User: The target is a putative enzyme from Acidobacteriaceae, with this sequence: MILFDPEEAAASGVAGLPVRSTLGRALAAAQAAVGLSGEVTVMLTTDVGIRRLNRRFRGKNKATDVLSFPAADPALGVAGDLAISVETAERQAAEQGHGLNVELRVLMLHGILHLAGYDHETDAGEMAALEARLRERLRLPQGLIERAGIERIGLDAAAGRRKKRT
The starting design is an 84-residue minibinder: MSRRRRRGVEYGGHLALLALMLDRGFSEDEVAEIIAEILRRALPSSREQIEAFLEIIMREAREESPELARRFESVRRRVERKMR

Here is the predicted structure of the unmutated complex.
Amino acid sequence: MILFDPEEAAASGVAGLPVRSTLGRALAAAQAAVGLSGEVTVMLTTDVGIRRLNRRFRGKNKATDVLSFPAADPALGVAGDLAISVETAERQAAEQGHGLNVELRVLMLHGILHLAGYDHETDAGEMAALEARLRERLRLPQGLIERAGIERIGLDAAAGRRKKRT
Amino acid sequence: MSRRRRRGVEYGGHLALLALMLDRGFSEDEVAEIIAEILRRALPSSREQIEAFLEIIMREAREESPELARRFESVRRRVERKMR
């Protein structure tokens, strides 16, 4: 499900912002590609909104591009939530030379991987490697993680994969 | 909020998003409609599953603040009416 922060909808009037149904289809495609079952809700918000979430619920006082909040009990058929800063996505889209709609799809895929239990801050690059493969499948451009050149290391040294081998 | 409670807080993510919605001007009825839509999409939704989902949110709201707990009690009642 796709939600818009009222301040994002009122303040931006963003002409390049895709319609809810387009984003909903992109979300479903990302979930299928990752193999994440359950309902996901994505809120498109501002830098202020995502910084507030990051401070209050993650203990960090900074804006970021995407936050993920996995469900407490996946057995209830709900996988979790994502928050995406449209303002940060616009800046990143400009840096990468693609449209906002493409960047939002890239960020949704990244967030879905986090909801599935991947964590690029604690792994050895396995999330980045998987993300690169899934971007190719979804016909999405390569992202910032790919520019770091860690794709092959991530596939072989996947800490999440080693945990899941049990 | 301790990192050792990471699953309870970081994985109870619906409170975070729903609290932001209230702070950003969504009404309690609008938040309740969003929760009801989440539950309708999450198949199958038995009465026990609806109550379990709402109790997770209520527990986290009580741990966060008394004001948030009061707002989510109203939200919970509205969800229960919408899910009949």
What does the site look like?

Model: The target offers strands carrying M1, L3, E39, T41, M43, F69 and D81, a helix bearing R52, R56 and F57, and a stretch running from P70 to V78. The binder meets this surface with three helices and the loop leading into the first. Every structure and outcome discussed here is computed, and none has been checked by experiment.

User: What does L17M+F26W do to the starting design?

Model: The pair is predicted to be tolerated, with no real change, so the parent sequence stays as it is. In the binder's first helix, M17 keeps leucine's contacts with target M43 and D81 and also reaches L3 and T41. Binder W26, in a loop, rests on target P6 as phenylalanine does. Both mutations preserve hydrophobic character, which may be why little changes.

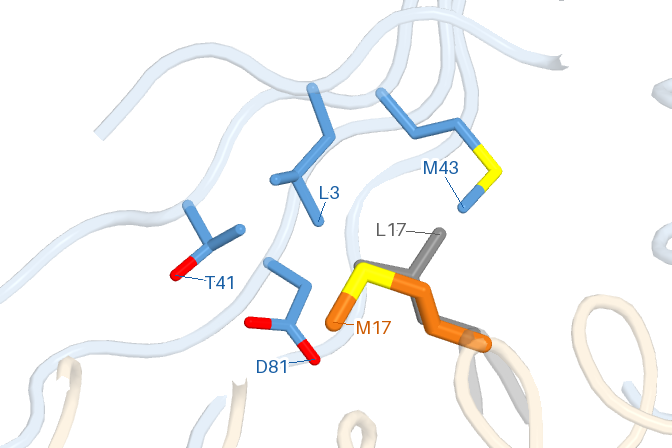
L17M, with the old side chain in gray, the new one in orange, and target L3, T41, M43 and D81 in blue. These views use one predicted model apiece and draw its polar contacts as dashes; some don't hold up in repeat predictions, and the text doesn't count them.

User: What about G13A?

Model: It is computed to be neutral and is not kept. This loop glycine only grazes target F69, P70 and D81. Alanine makes a backbone-to-backbone hydrogen bond with target P70 and lies against A71 and G80, but the added contacts bring no advantage in this design.

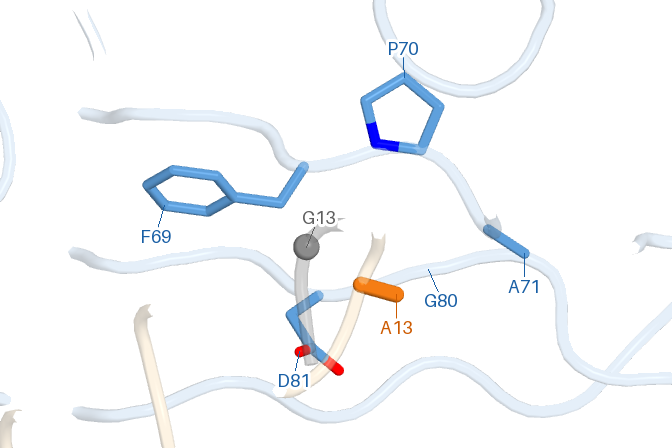
G13A beside target F69, P70, A71, G80 and D81.

User: How does R41W fare?

Model: It is a large predicted loss. Binder R41, in the second helix, forms a salt bridge with target E39. With tryptophan, the binder cannot be placed reliably, so there are no new contacts to describe. A bulky, uncharged ring plausibly suits that acidic neighbor poorly.

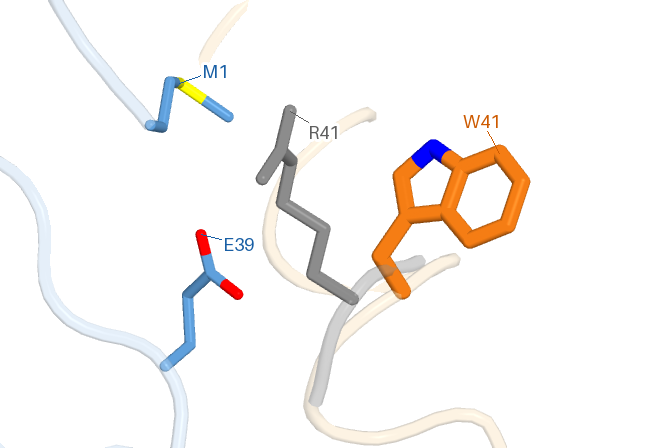
R41W near target M1 and E39.

User: And E37F, in the same helix?

Model: That mutation is expected to hurt. Glutamate and phenylalanine both lie against target M1, so the contacts do not explain the loss, and the parent sequence keeps E37.

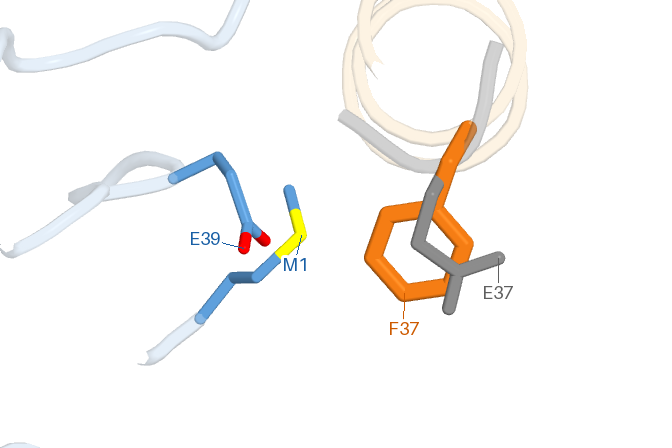
E37F with target M1 and E39.

User: What happens with E64K?

Model: The charge reversal is predicted to make little difference and is not adopted. Binder E64, in the third helix, forms a salt bridge with target R56, whereas lysine hydrogen-bonds to that residue's backbone and touches target F57. Elsewhere, binder L43 replaces Q49 against target L76, and binder M21 leaves target L3. These exchanges may roughly cancel.

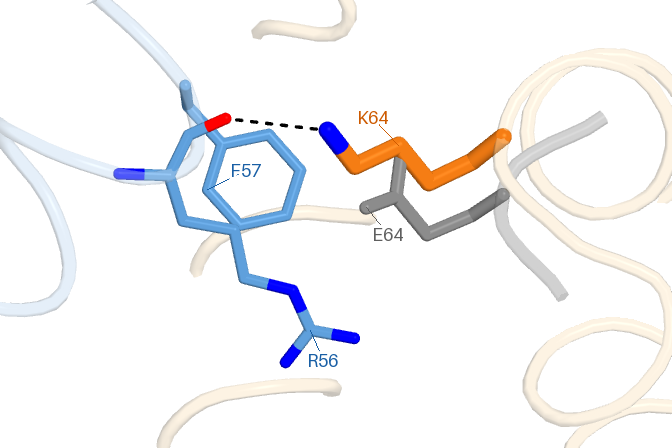
E64K next to target R56 and F57.

User: What comes of A16E+I38A?

Model: This design is computed to be strongly unfavorable. In the parent sequence, A16 of the first helix sits against target F57 and F69, and I38 of the second touches target M1. The mutant has no dependable predicted arrangement on the target. A charge beside two aromatic rings could be costly, as could a smaller hydrophobic side chain at 38, but the effects cannot be separated.

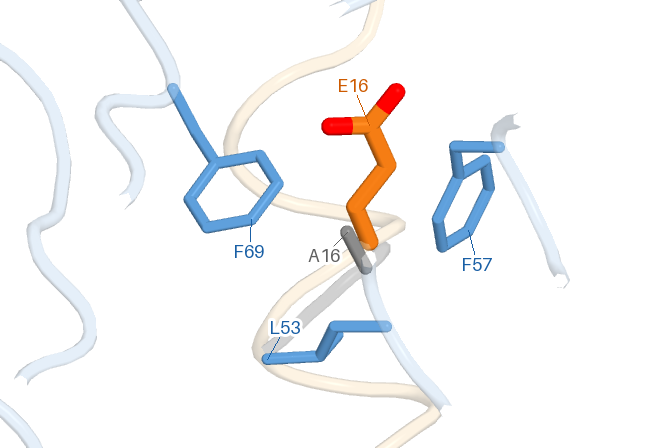
A16E among target L53, F57 and F69.

User: And L17Y+I38V?

Model: Together they give a predicted loss. Binder Y17 retains target M43 and D81, adds L3 and T41, and hydrogen-bonds to the M43 backbone. Binder V38 touches target V78 instead of M1. Meanwhile, the backbone hydrogen bond from binder H14 to target D81 disappears. The larger ring may disturb the neighboring loop, though either mutation could be responsible.

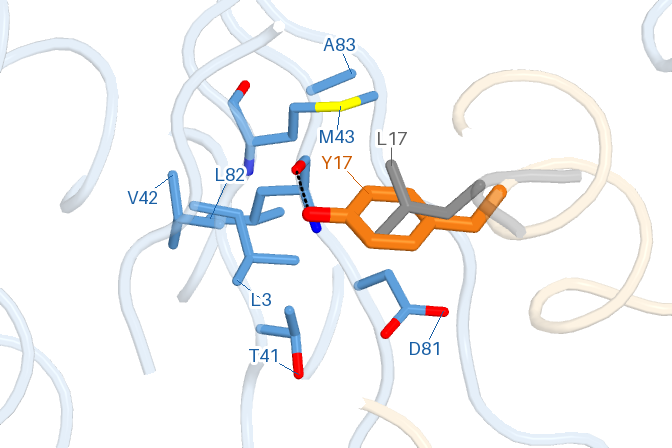
L17Y with target L3, T41, M43, D81 and their neighbors.

User: What does H14G do?

Model: It is a predicted gain, and this design becomes the parent sequence. Histidine in this binder loop contacts target V78 and D81, hydrogen-bonding to D81 through both side chain and backbone. Glycine keeps only the backbone bond. Binder Y11 now meets target F57, while binder M21 loses contact with target L3 and M43, and binder D23 loses its salt bridge to target R56. The contacts alone do not account for the gain; perhaps glycine lets the loop settle with less strain.

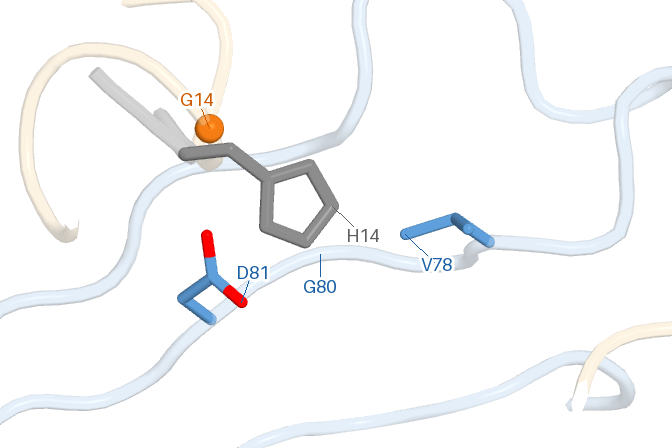
H14G alongside target V78, G80 and D81.

User: What about G13A on this parent sequence?

Model: Here it is computed to be favorable, and it is carried forward with H14G. Binder G13 already has the backbone hydrogen bond to target P70, and alanine keeps it while adding contact with target A71 and G80. The same mutation is neutral beside H14, which suggests that the methyl group's value depends on how the neighboring residue shapes the loop.

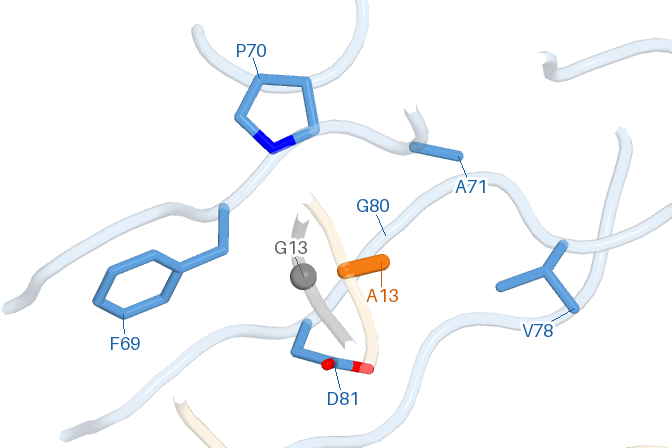
G13A with target F69, P70, A71, V78, G80 and D81.

User: How does M21E turn out?

Model: It is predicted to be severely damaging. In the current parent sequence, M21 of the first helix rests on target M43, whereas glutamate finds no lasting partner. The binder shifts, and although its F53 reaches target L76, its A13 loses target P70, A71 and G80. A charge on this hydrophobic face probably unseats the helix and the adjoining loop.

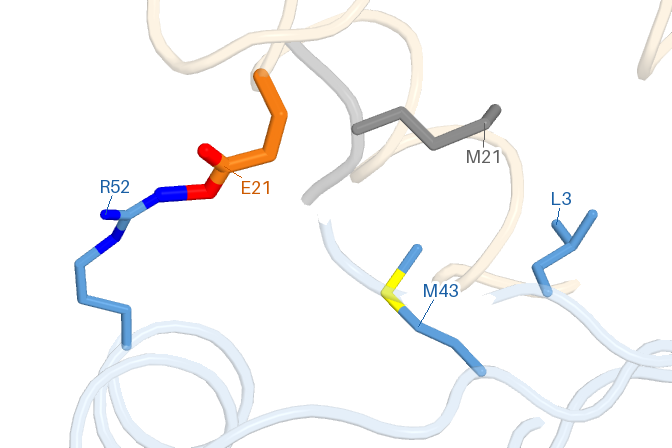
M21E near target L3, M43 and R52.

User: What is the effect of A16S?

Model: Serine is expected to hurt. It touches target F57 and F69 just as alanine does, and binder D23 switches its salt bridge from target R52 to R56. A likely reason for the loss is that the hydroxyl gives up water without finding a good hydrogen-bond partner among the rings.

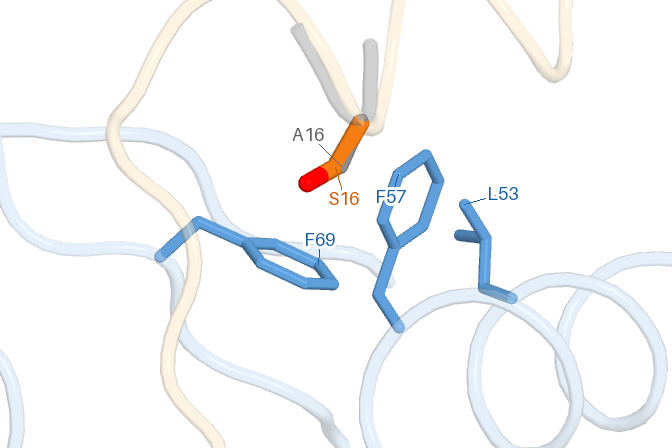
A16S beside target L53, F57 and F69.

User: And R5L+I38H?

Model: The result is a large predicted loss. Binder position 5 has no stable contact with the target before or after. Binder I38 lies against target M1 and T41, while histidine touches M1, E39 and V78 and hydrogen-bonds to T41. Binder R41 also leaves target M1, and binder F53 replaces A52 against target L76. A polar ring may fit poorly at 38, but a contribution from R5L cannot be excluded.

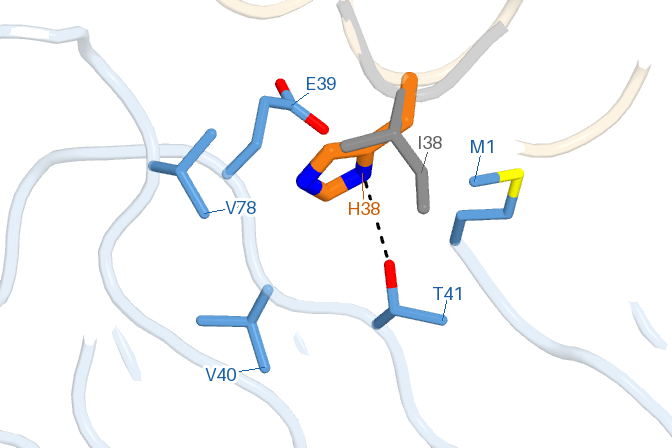
I38H with target M1, E39, V40, T41 and V78.

User: What does A42L do?

Model: It is computed to be unfavorable. Binder A42, in the second helix, sits against target E39 and G77. Leucine keeps both and adds target V78, so no missing contact explains the result. The space may simply be too tight for a large side chain.

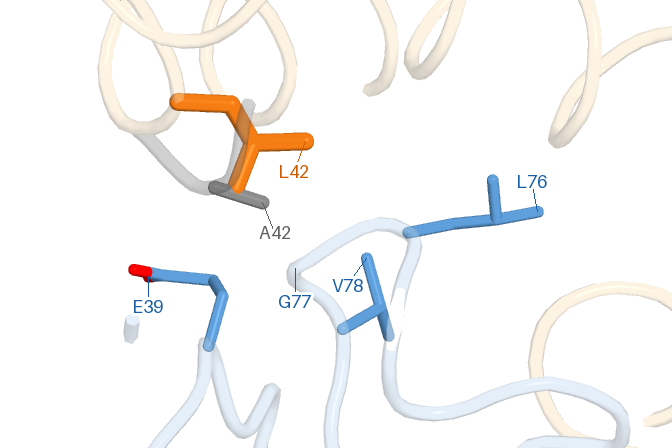
A42L next to target E39, L76, G77 and V78.

User: And A42G?

Model: Glycine is predicted to be tolerated, without a gain, so alanine stays. Contact with target E39 and G77 becomes faint, binder L43 picks up G77, and binder R24 loses a hydrogen bond to target T46. Taken with leucine, this suggests that staying small matters more at 42 than making contact.

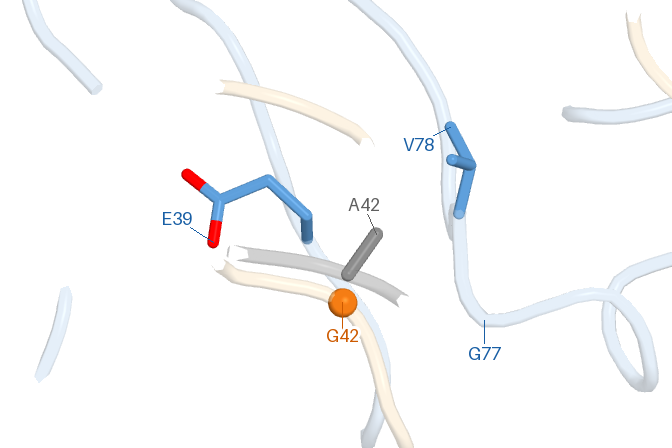
A42G near target E39, G77 and V78.

User: How does L17K compare with the parent sequence?

Model: It comes out as a predicted loss. Leucine lies across target L3, T41, M43 and D81. Lysine gains a hydrogen bond to T41 and a salt bridge with D81 but gives up L3, and binder I38 loses target T41. The new polar bonds may not repay the cost of pulling a charge out of water into a partly hydrophobic patch.

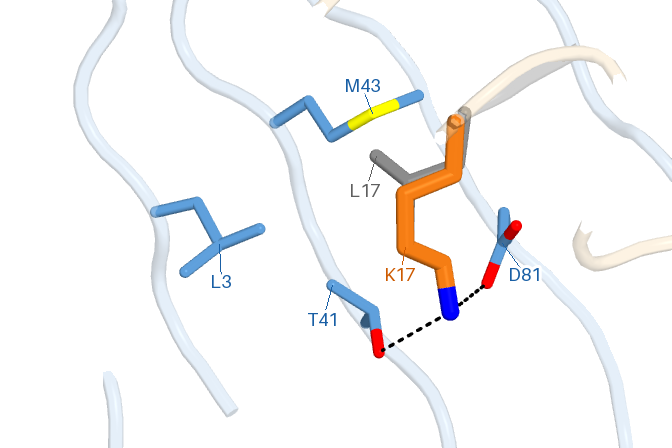
L17K among target L3, T41, M43 and D81.

User: What about A13F?

Model: This mutation is expected to hurt badly. Phenylalanine touches target G80 and D81 but loses alanine's backbone hydrogen bond with P70 and its contact with A71. Binder F53 also takes over from A52 at target L76. The ring seems too large to let the two backbones approach each other.

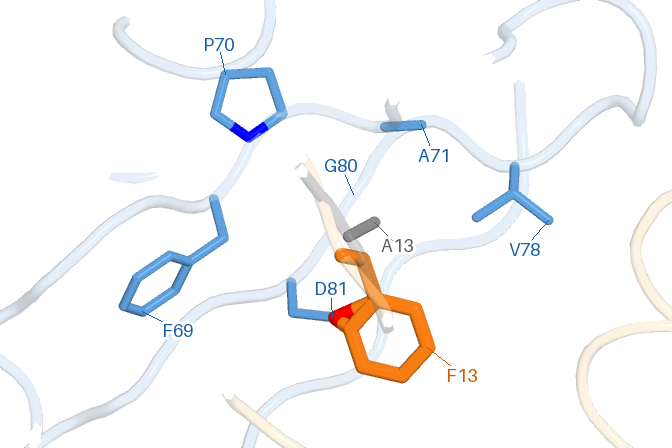
A13F with target F69, P70, A71, V78, G80 and D81.

User: What happens with A16P+A52R?

Model: The pair is predicted to be advantageous, and both mutations enter the parent sequence. Binder P16 keeps alanine's contacts with target F57 and F69; proline is nonpolar and often suits the start of a helix. In the third helix, binder R52 retains alanine's contact with target L76 and adds a salt bridge to target D73. Binder D23 regains its bridge to target R56, while binder L17, L20 and R24 lose contacts with target T41, M43 and T46, respectively. A stiffer helix start or the new charge pair could explain the gain, but neither mutation appears alone.

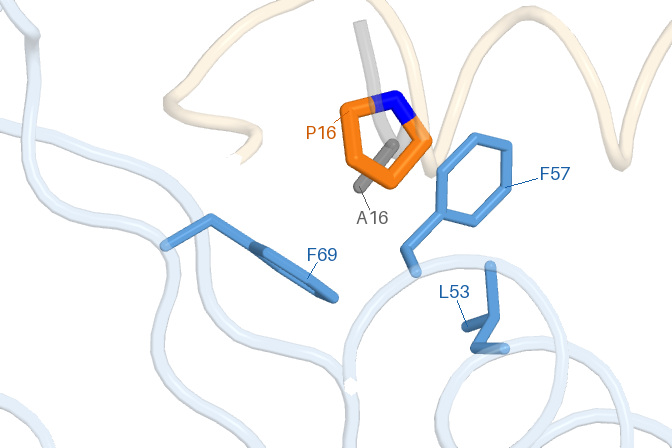
A16P alongside target L53, F57 and F69.

User: Which design is best overall?

Model: It is G13A+H14G+A16P+A52R, a large predicted gain over the start, with an interface modelled with confidence. Its sequence is: MSRRRRRGVEYGAGLPLLALMLDRGFSEDEVAEIIAEILRRALPSSREQIERFLEIIMREAREESPELARRFESVRRRVERKMR

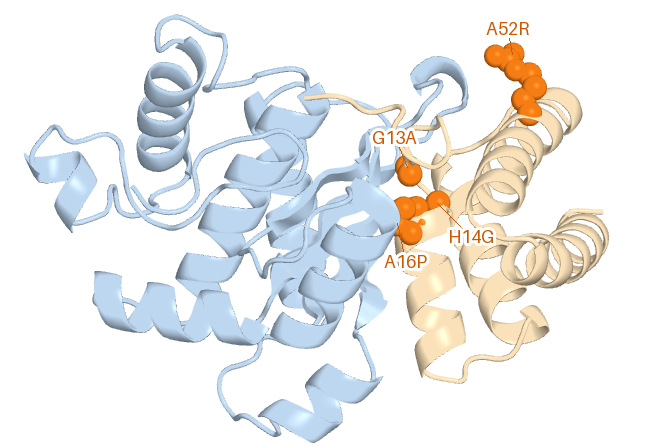
The final complex, with the target in pale blue, the binder in pale orange, and side chains that differ from the start as orange spheres.

User: What does this target want from a binder?

Model: The predictions favor a loop of small residues, alanine at binder position 13 together with glycine at 14, whose backbone hydrogen-bonds to target F69, P70 and D81. They also favor a nonpolar face on the first helix: alanine or proline at 16 against target F57 and F69, with leucine or methionine at 17 and methionine at 21 against target M43.

Around that core, they favor arginine at binder position 41 beside target E39, a small residue at 42 beside target G77, and glutamate over phenylalanine at 37. Isoleucine at 38 against target M1 and arginine at 52 opposite target D73 also look suitable, though that evidence comes only from paired mutations.

They disfavor bulk at binder positions 13 and 42, tryptophan at 41, and polar or charged side chains at 16, 17 and 21. Extra contacts alone are a poor guide, since several designs add them and still show a predicted loss.